Q: The target is a polyketide cyclase, with this sequence: MSIAPSVTKTVSIDRPYAQVYAFLADPANWPKWAVVNIRSIEPTDDPDRWRMSTPLGPAELGLRPNAEFGILDHDYVDDTASWRVPARVVPNGDGAEFMITFYRPSTLTEAVFKEQTDLVDTELAALKKVLETGEA

The starting design is a 73-residue minibinder: SSSSSSEEEEKEREKVLEEISEVLLKVMRVLLKKYGTVNPYFFFAFMDSLENASPPELKKTLKMLKKMLKKIQ

The two are predicted to dock like this:
Amino acid sequence: MSIAPSVTKTVSIDRPYAQVYAFLADPANWPKWAVVNIRSIEPTDDPDRWRMSTPLGPAELGLRPNAEFGILDHDYVDDTASWRVPARVVPNGDGAEFMITFYRPSTLTEAVFKEQTDLVDTELAALKKVLETGEA
Amino acid sequence: SSSSSSEEEEKEREKVLEEISEVLLKVMRVLLKKYGTVNPYFFFAFMDSLENASPPELKKTLKMLKKMLKKIQ
């Protein structure tokens, strides 16, 4: 019971690492691709914290980028709960690979967890499209 | 005998959690269809927060989610 089931989703992006990382490291860009999660986002007085609007109300995104190692680990926080999401960008030849990991809460069945994590595939496809075409 | 009541509470708890997750899935599907967005991070955070909730607390949560579902449909 000390290890949760997990899934890691990836997407390969045919753009230089520095461009991909810089795009993702700025939460102001996230509504352009994280369309499932975020309607809008704005900075707060804390540079590591951003206020976002979602269909279910206000929430915050915590992000502390590290470009040297491609770190994009972030936290979702609202009135009731928080959720940490490991994420990273690494070089892949002349392009980049974005990786994001989810752990299954003990309160969820495998089927429900899969359905919810499958929605992330849509966001990753949008990320690839935005970065490769310049079109949101 | 106290062990026995703990097992029964755990079974009741699991049943209510299944109902909660089903209603929350319906909420998420409605939000996705209606607004083009849903918030899986909220879903995961919310369900994780229920890890230690008692059956009465979970039943209150279920009632709230059913009310929310009616409101957004």

Where does it sit?

A: It lies against aromatic residues on the target's strands, including Tyr76, Trp83 and Phe102. Around them are a helix carrying Val112 and Gln116, and loops near Val36, Leu56 and Thr107. Every structure and outcome here is computed rather than measured, with changes in binding reflecting how a prediction model scores each variant's interface.

Q: What happens when the binder's leucine 25 goes to histidine?

A: Leu25, in the first helix, rests against the target's Val112 and Gln116. The mutation is predicted to be harmful. His25 only grazes the target's Glu115, so a polar ring probably replaces leucine's hydrophobic contact poorly.

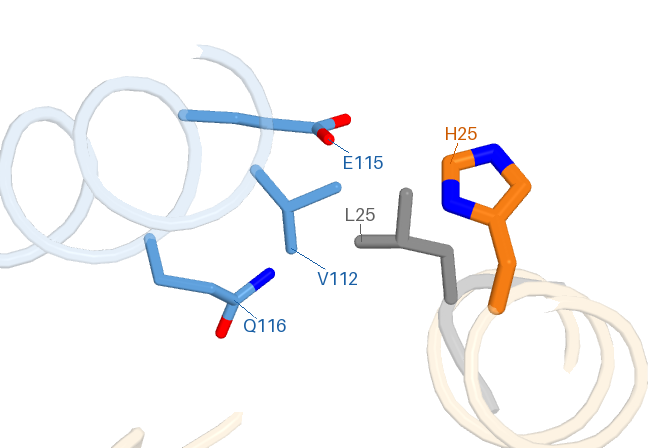
Leucine 25 to histidine, with the old side chain gray, the new one orange, and target Val112, Glu115 and Gln116 blue. Throughout, dashed lines are the polar contacts of just the one model drawn; the description keeps to bonds found in a majority of the models.

Q: And alanine 45 to isoleucine?

A: Ala45, in the second helix, sits against the target's Tyr76, Ala81 and Ser82. This design scores far below the start. The model cannot place the binder reliably, perhaps because a branched side chain does not fit where a methyl group does.

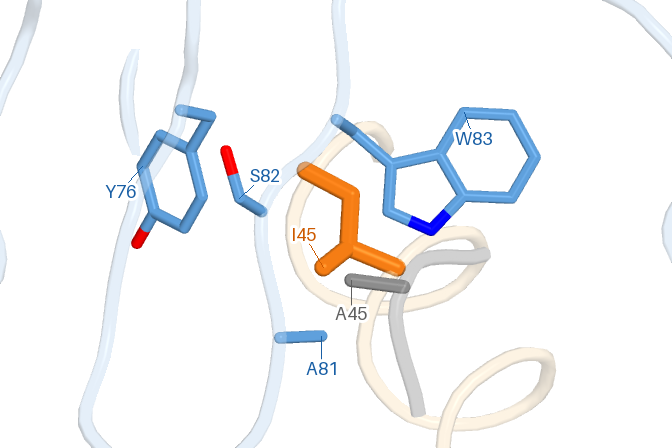
Alanine 45 to isoleucine, beside target Tyr76, Ala81, Ser82 and Trp83.

Q: What about methionine 47 to isoleucine, in the same helix?

A: Met47 touches the target's Thr107 and Leu108, with a backbone hydrogen bond to Thr107. The modelled interaction gets much weaker, so the start remains the running best. There is no dependable pose to inspect, but this loop may need methionine's reach and flexibility.

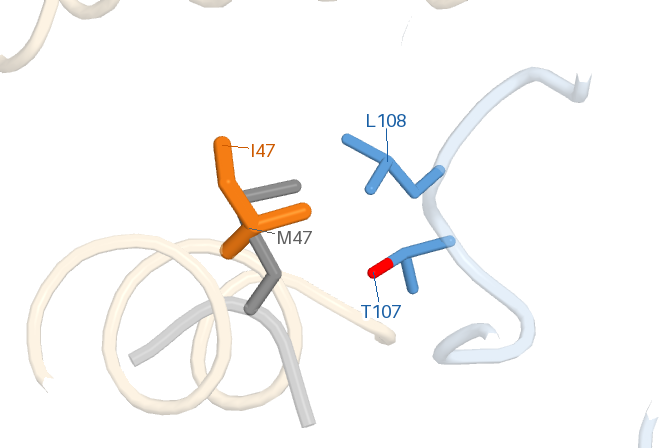
Methionine 47 to isoleucine, near target Thr107 and Leu108.

Q: How does serine 21 to asparagine fare?

A: Ser21, in the first helix, just brushes the target's Leu108 and Val112. The mutation is predicted to be helpful, and this design becomes the running best. Asn21 hydrogen-bonds to the target backbone at Thr107 and Thr109 and to the Thr109 side chain, while nestling against Leu108 and Val112. The longer amide appears to span a gap that serine cannot. Elsewhere, the binder's Met28 gains a contact, while its Val38 and Phe43 lose some.

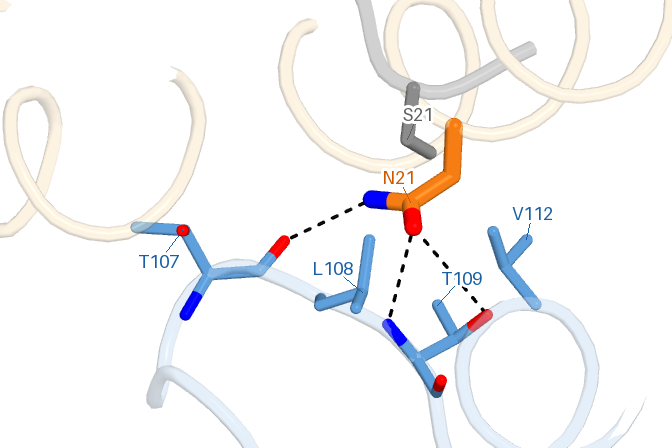
Serine 21 to asparagine, with target Thr107, Leu108, Thr109 and Val112.

Q: From there, what does asparagine 21 to threonine do?

A: It replaces the amide bonded to the target's Thr107 and Thr109, and the design is inferior by the score. Thr21 keeps only the Val112 contact, probably being too short to reach the loop. The salt bridge from the binder's Arg29 to the target's Glu115 also disappears.

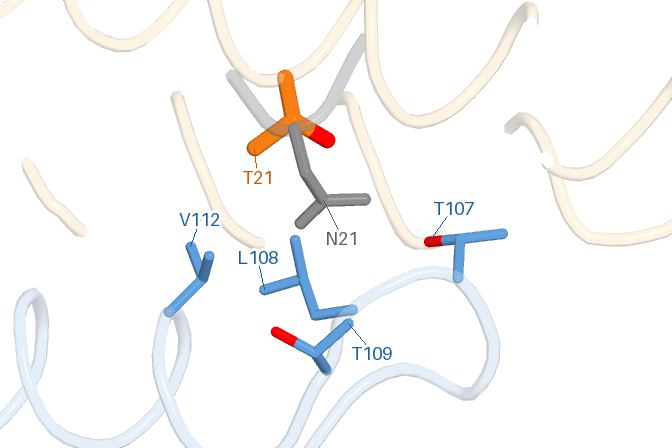
Asparagine 21 to threonine, with target Thr107, Leu108, Thr109 and Val112.

Q: What about aspartate 48 to glutamine?

A: Asp48, in the second helix, lies against the target's Trp83 and Pro105. The design scores about level with the running best and is not kept. Gln48 holds the same contacts, suggesting that the charge is dispensable. New contacts from the binder's Glu51 to the nearby target loop bring no evident gain.

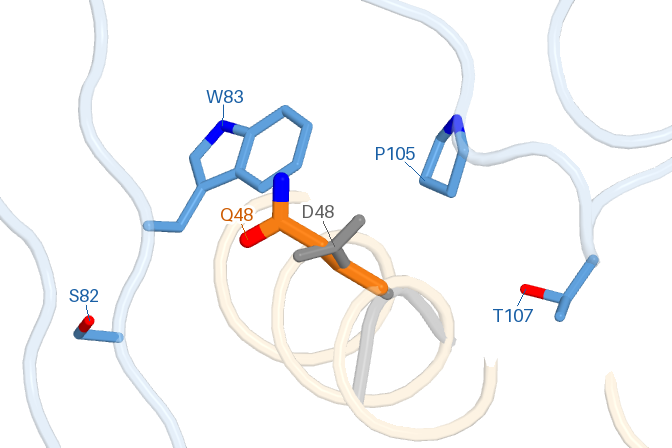
Aspartate 48 to glutamine, near target Ser82, Trp83, Pro105 and Thr107.

Q: And asparagine 21 to aspartate?

A: Asn21 bonds to the target backbone at both Thr107 and Thr109. With its charged counterpart, the modelled interaction gets far weaker. Asp21 still touches Thr109 and bonds to its backbone, but loses the other contacts. Aspartate has similar reach but no side-chain hydrogen bond donor, and its charge may be costly to bury. Asn21 stays.

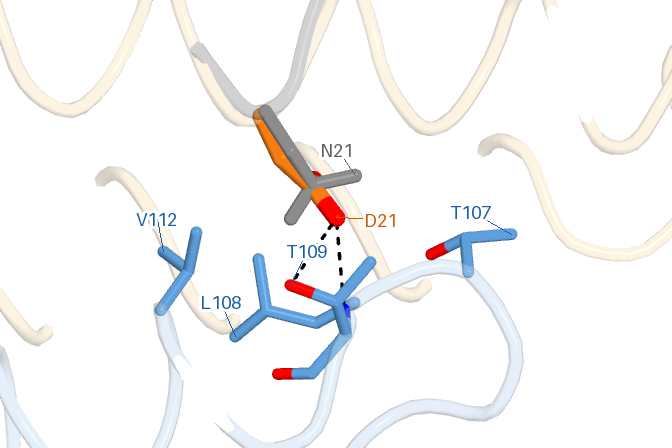
Asparagine 21 to aspartate, with target Thr107, Leu108, Thr109 and Val112.

Q: What comes of proline 40 to isoleucine?

A: Pro40, at the start of the second helix, makes only glancing contact with the target's Gln116. The new design is superior by the score and becomes the running best, carrying Asn21 along. Ile40 presses against the target's Asn37 and Gln116 and makes a backbone hydrogen bond to Asn37. The binder's neighboring Asn39 also bonds to that residue's backbone. Proline lacks a backbone NH, so the gain may come from supplying one, from the larger side chain, or both.

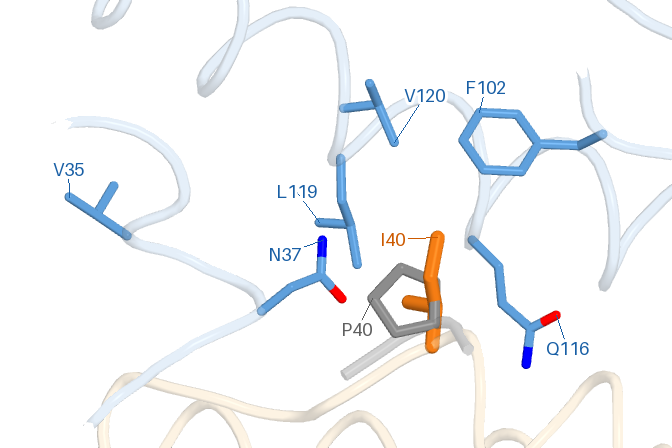
Proline 40 to isoleucine, among target residues including Asn37, Gln116 and Leu119.

Q: With Ile40 in place, what does aspartate 48 to glutamine do?

A: Asp48 still meets the target's Trp83 and Pro105. The mutation is again predicted to be harmless, with no gain, and is left out. Gln48 keeps both contacts. The binder's Glu51 gains a hydrogen bond while its Asn21 loses one, possibly an even trade.

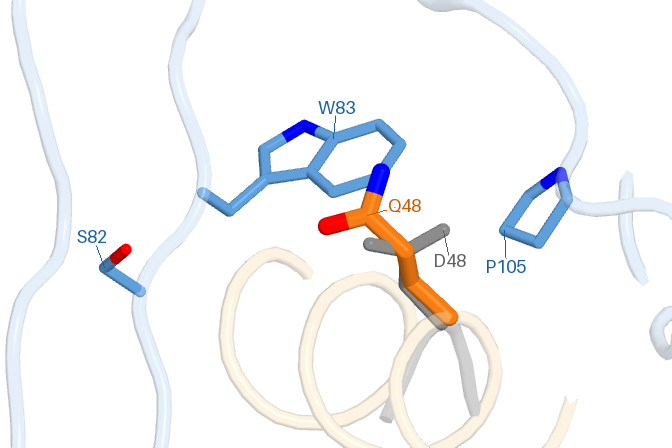
Aspartate 48 to glutamine, beside target Ser82, Trp83 and Pro105.

Q: And glutamate 14 to glutamine?

A: Glu14, in the first helix, has no lasting contact with the target. The modelled interaction is essentially unchanged, and Glu14 stays. Gln14 makes no stable contact either, so the position is probably too distant to matter.

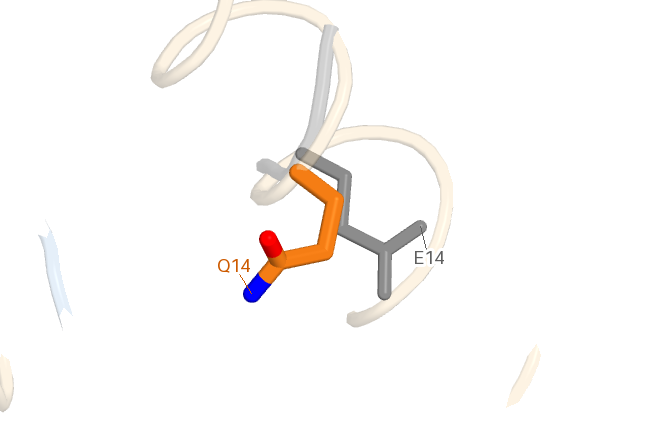
Glutamate 14 to glutamine, with no target residue close enough to draw.

Q: How about tyrosine 41 to phenylalanine?

A: Tyr41, in the second helix, hydrogen-bonds to the target's His74 and lies against Tyr76, Val85 and Phe102. The design roughly ties the running best, which stands. Phe41 loses His74 but keeps the others and adds Trp83, suggesting that the ring matters more than the hydroxyl.

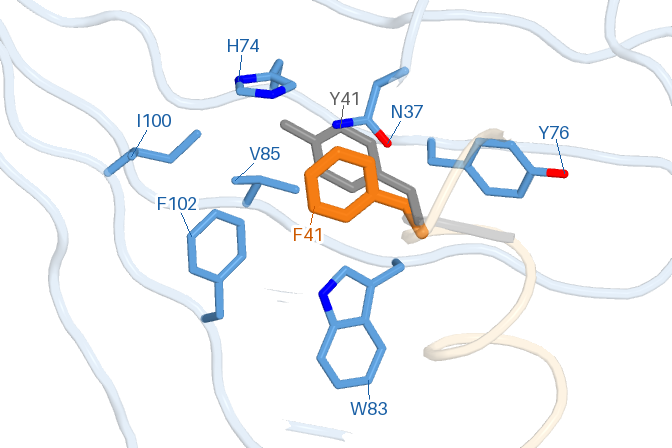
Tyrosine 41 to phenylalanine, among target residues including His74, Tyr76, Trp83, Val85 and Phe102.

Q: What does serine 49 to glutamate change?

A: Ser49, also in the second helix, has no consistent partner on the target. The mutation is predicted to be harmless but is not carried forward. Glu49 reaches the target's Ala81, a contact that may be too peripheral to help.

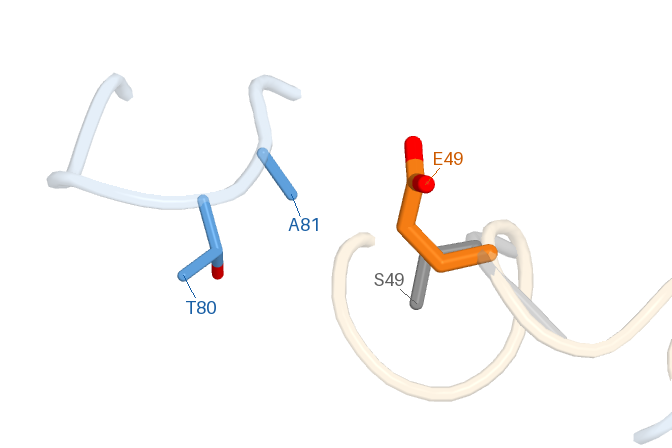
Serine 49 to glutamate, near target Thr80 and Ala81.

Q: And phenylalanine 44 to tyrosine?

A: Phe44 projects from the second helix among the target's Trp83, Phe102, Pro105, Leu108, Phe113 and Gln116. This design scores below the running best. Tyr44 has the same neighbors, so the contacts alone do not explain it. A hydroxyl may be crowded or poorly satisfied in this largely hydrophobic pocket.

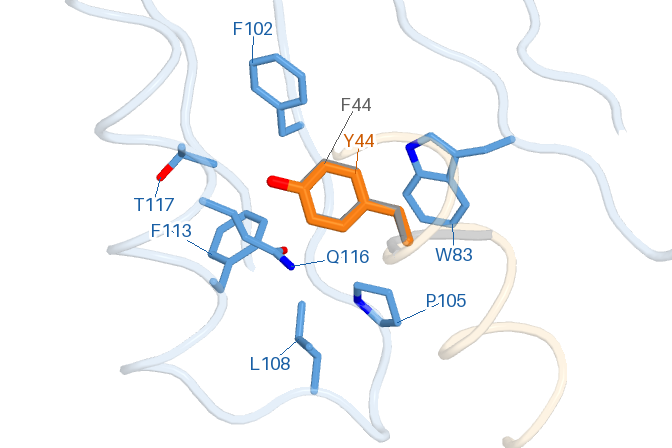
Phenylalanine 44 to tyrosine, among target residues including Trp83, Phe102, Leu108 and Phe113.

Q: What about aspartate 48 to valine?

A: Starting from Asp48 against the target's Trp83 and Pro105, the modelled interaction gets weaker. Val48 touches both too, leaving the cause unclear. Since glutamine is tolerated, lost charge is an unlikely reason. Valine's branching may suit the helix poorly, or the position may prefer a polar group.

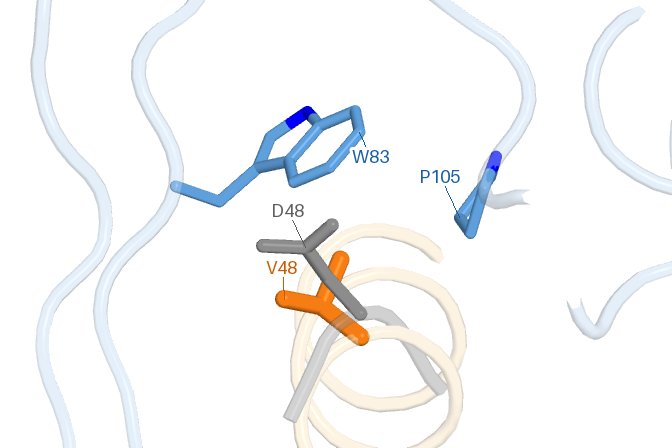
Aspartate 48 to valine, beside target Trp83 and Pro105.

Q: How does phenylalanine 42 to tryptophan do?

A: Phe42, in the second helix, leans on the target's Leu56 and Tyr76. The design scores about the same as the running best and is set aside. Trp42 meets the same partners, so the bigger ring seems to fit without adding much.

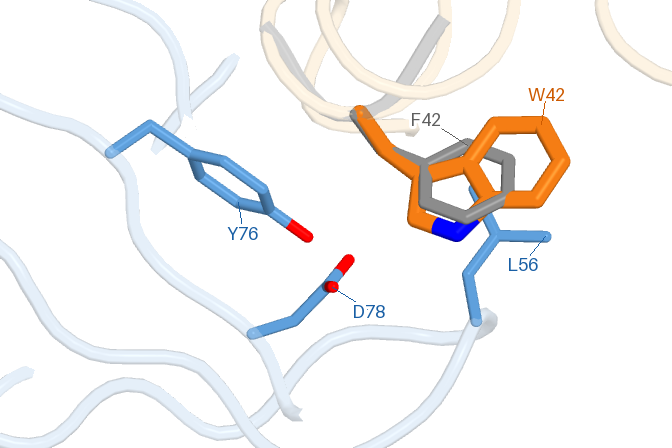
Phenylalanine 42 to tryptophan, near target Leu56, Tyr76 and Asp78.

Q: And phenylalanine 42 to leucine?

A: This removes the ring that touches the target's Leu56 and Tyr76. It is predicted to be harmless, though Phe42 stays. Leu42 retains both contacts, suggesting that hydrophobic bulk is enough here.

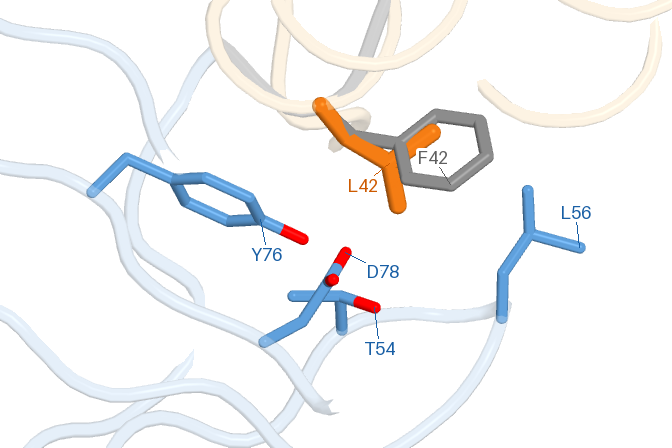
Phenylalanine 42 to leucine, near target Thr54, Leu56, Tyr76 and Asp78.

Q: Which design is best overall?

A: The one combining serine 21 to asparagine with proline 40 to isoleucine. It scores far above the start, and its interface is confidently predicted. Its sequence is: SSSSSSEEEEKEREKVLEEINEVLLKVMRVLLKKYGTVNIYFFFAFMDSLENASPPELKKTLKMLKKMLKKIQ

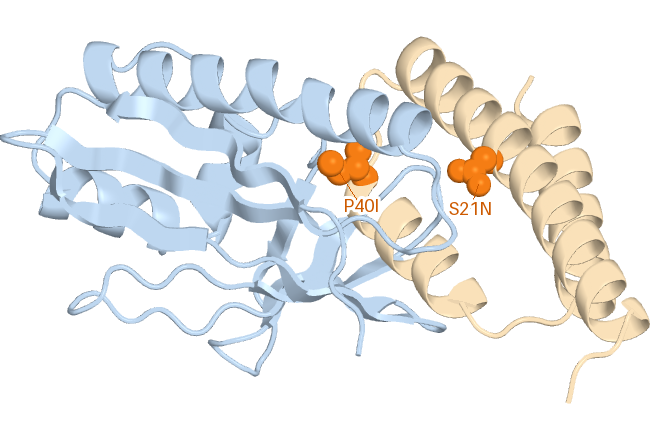
The whole final complex, with the target pale blue, the binder pale orange, and side chains that differ from the start as orange spheres.

Q: What does this target want from a binder?

A: The predictions favor a helix that lays hydrophobic side chains against the target's aromatic strands: phenylalanine at binder position 44, an aromatic ring at 41, and a sizable nonpolar group at 42. They also favor hydrogen bonds to the flanking target loops, from asparagine at 21 to Thr107 and Thr109, and from the backbone of isoleucine at 40 to Asn37.

Elsewhere in the binder, they support keeping leucine at 25, a small alanine at 45, a flexible methionine at 47, and polar aspartate or glutamine at 48. They disfavor threonine at 21, histidine at 25, tyrosine at 44 and valine at 48, and most strongly aspartate at 21 and isoleucine at 45 or 47.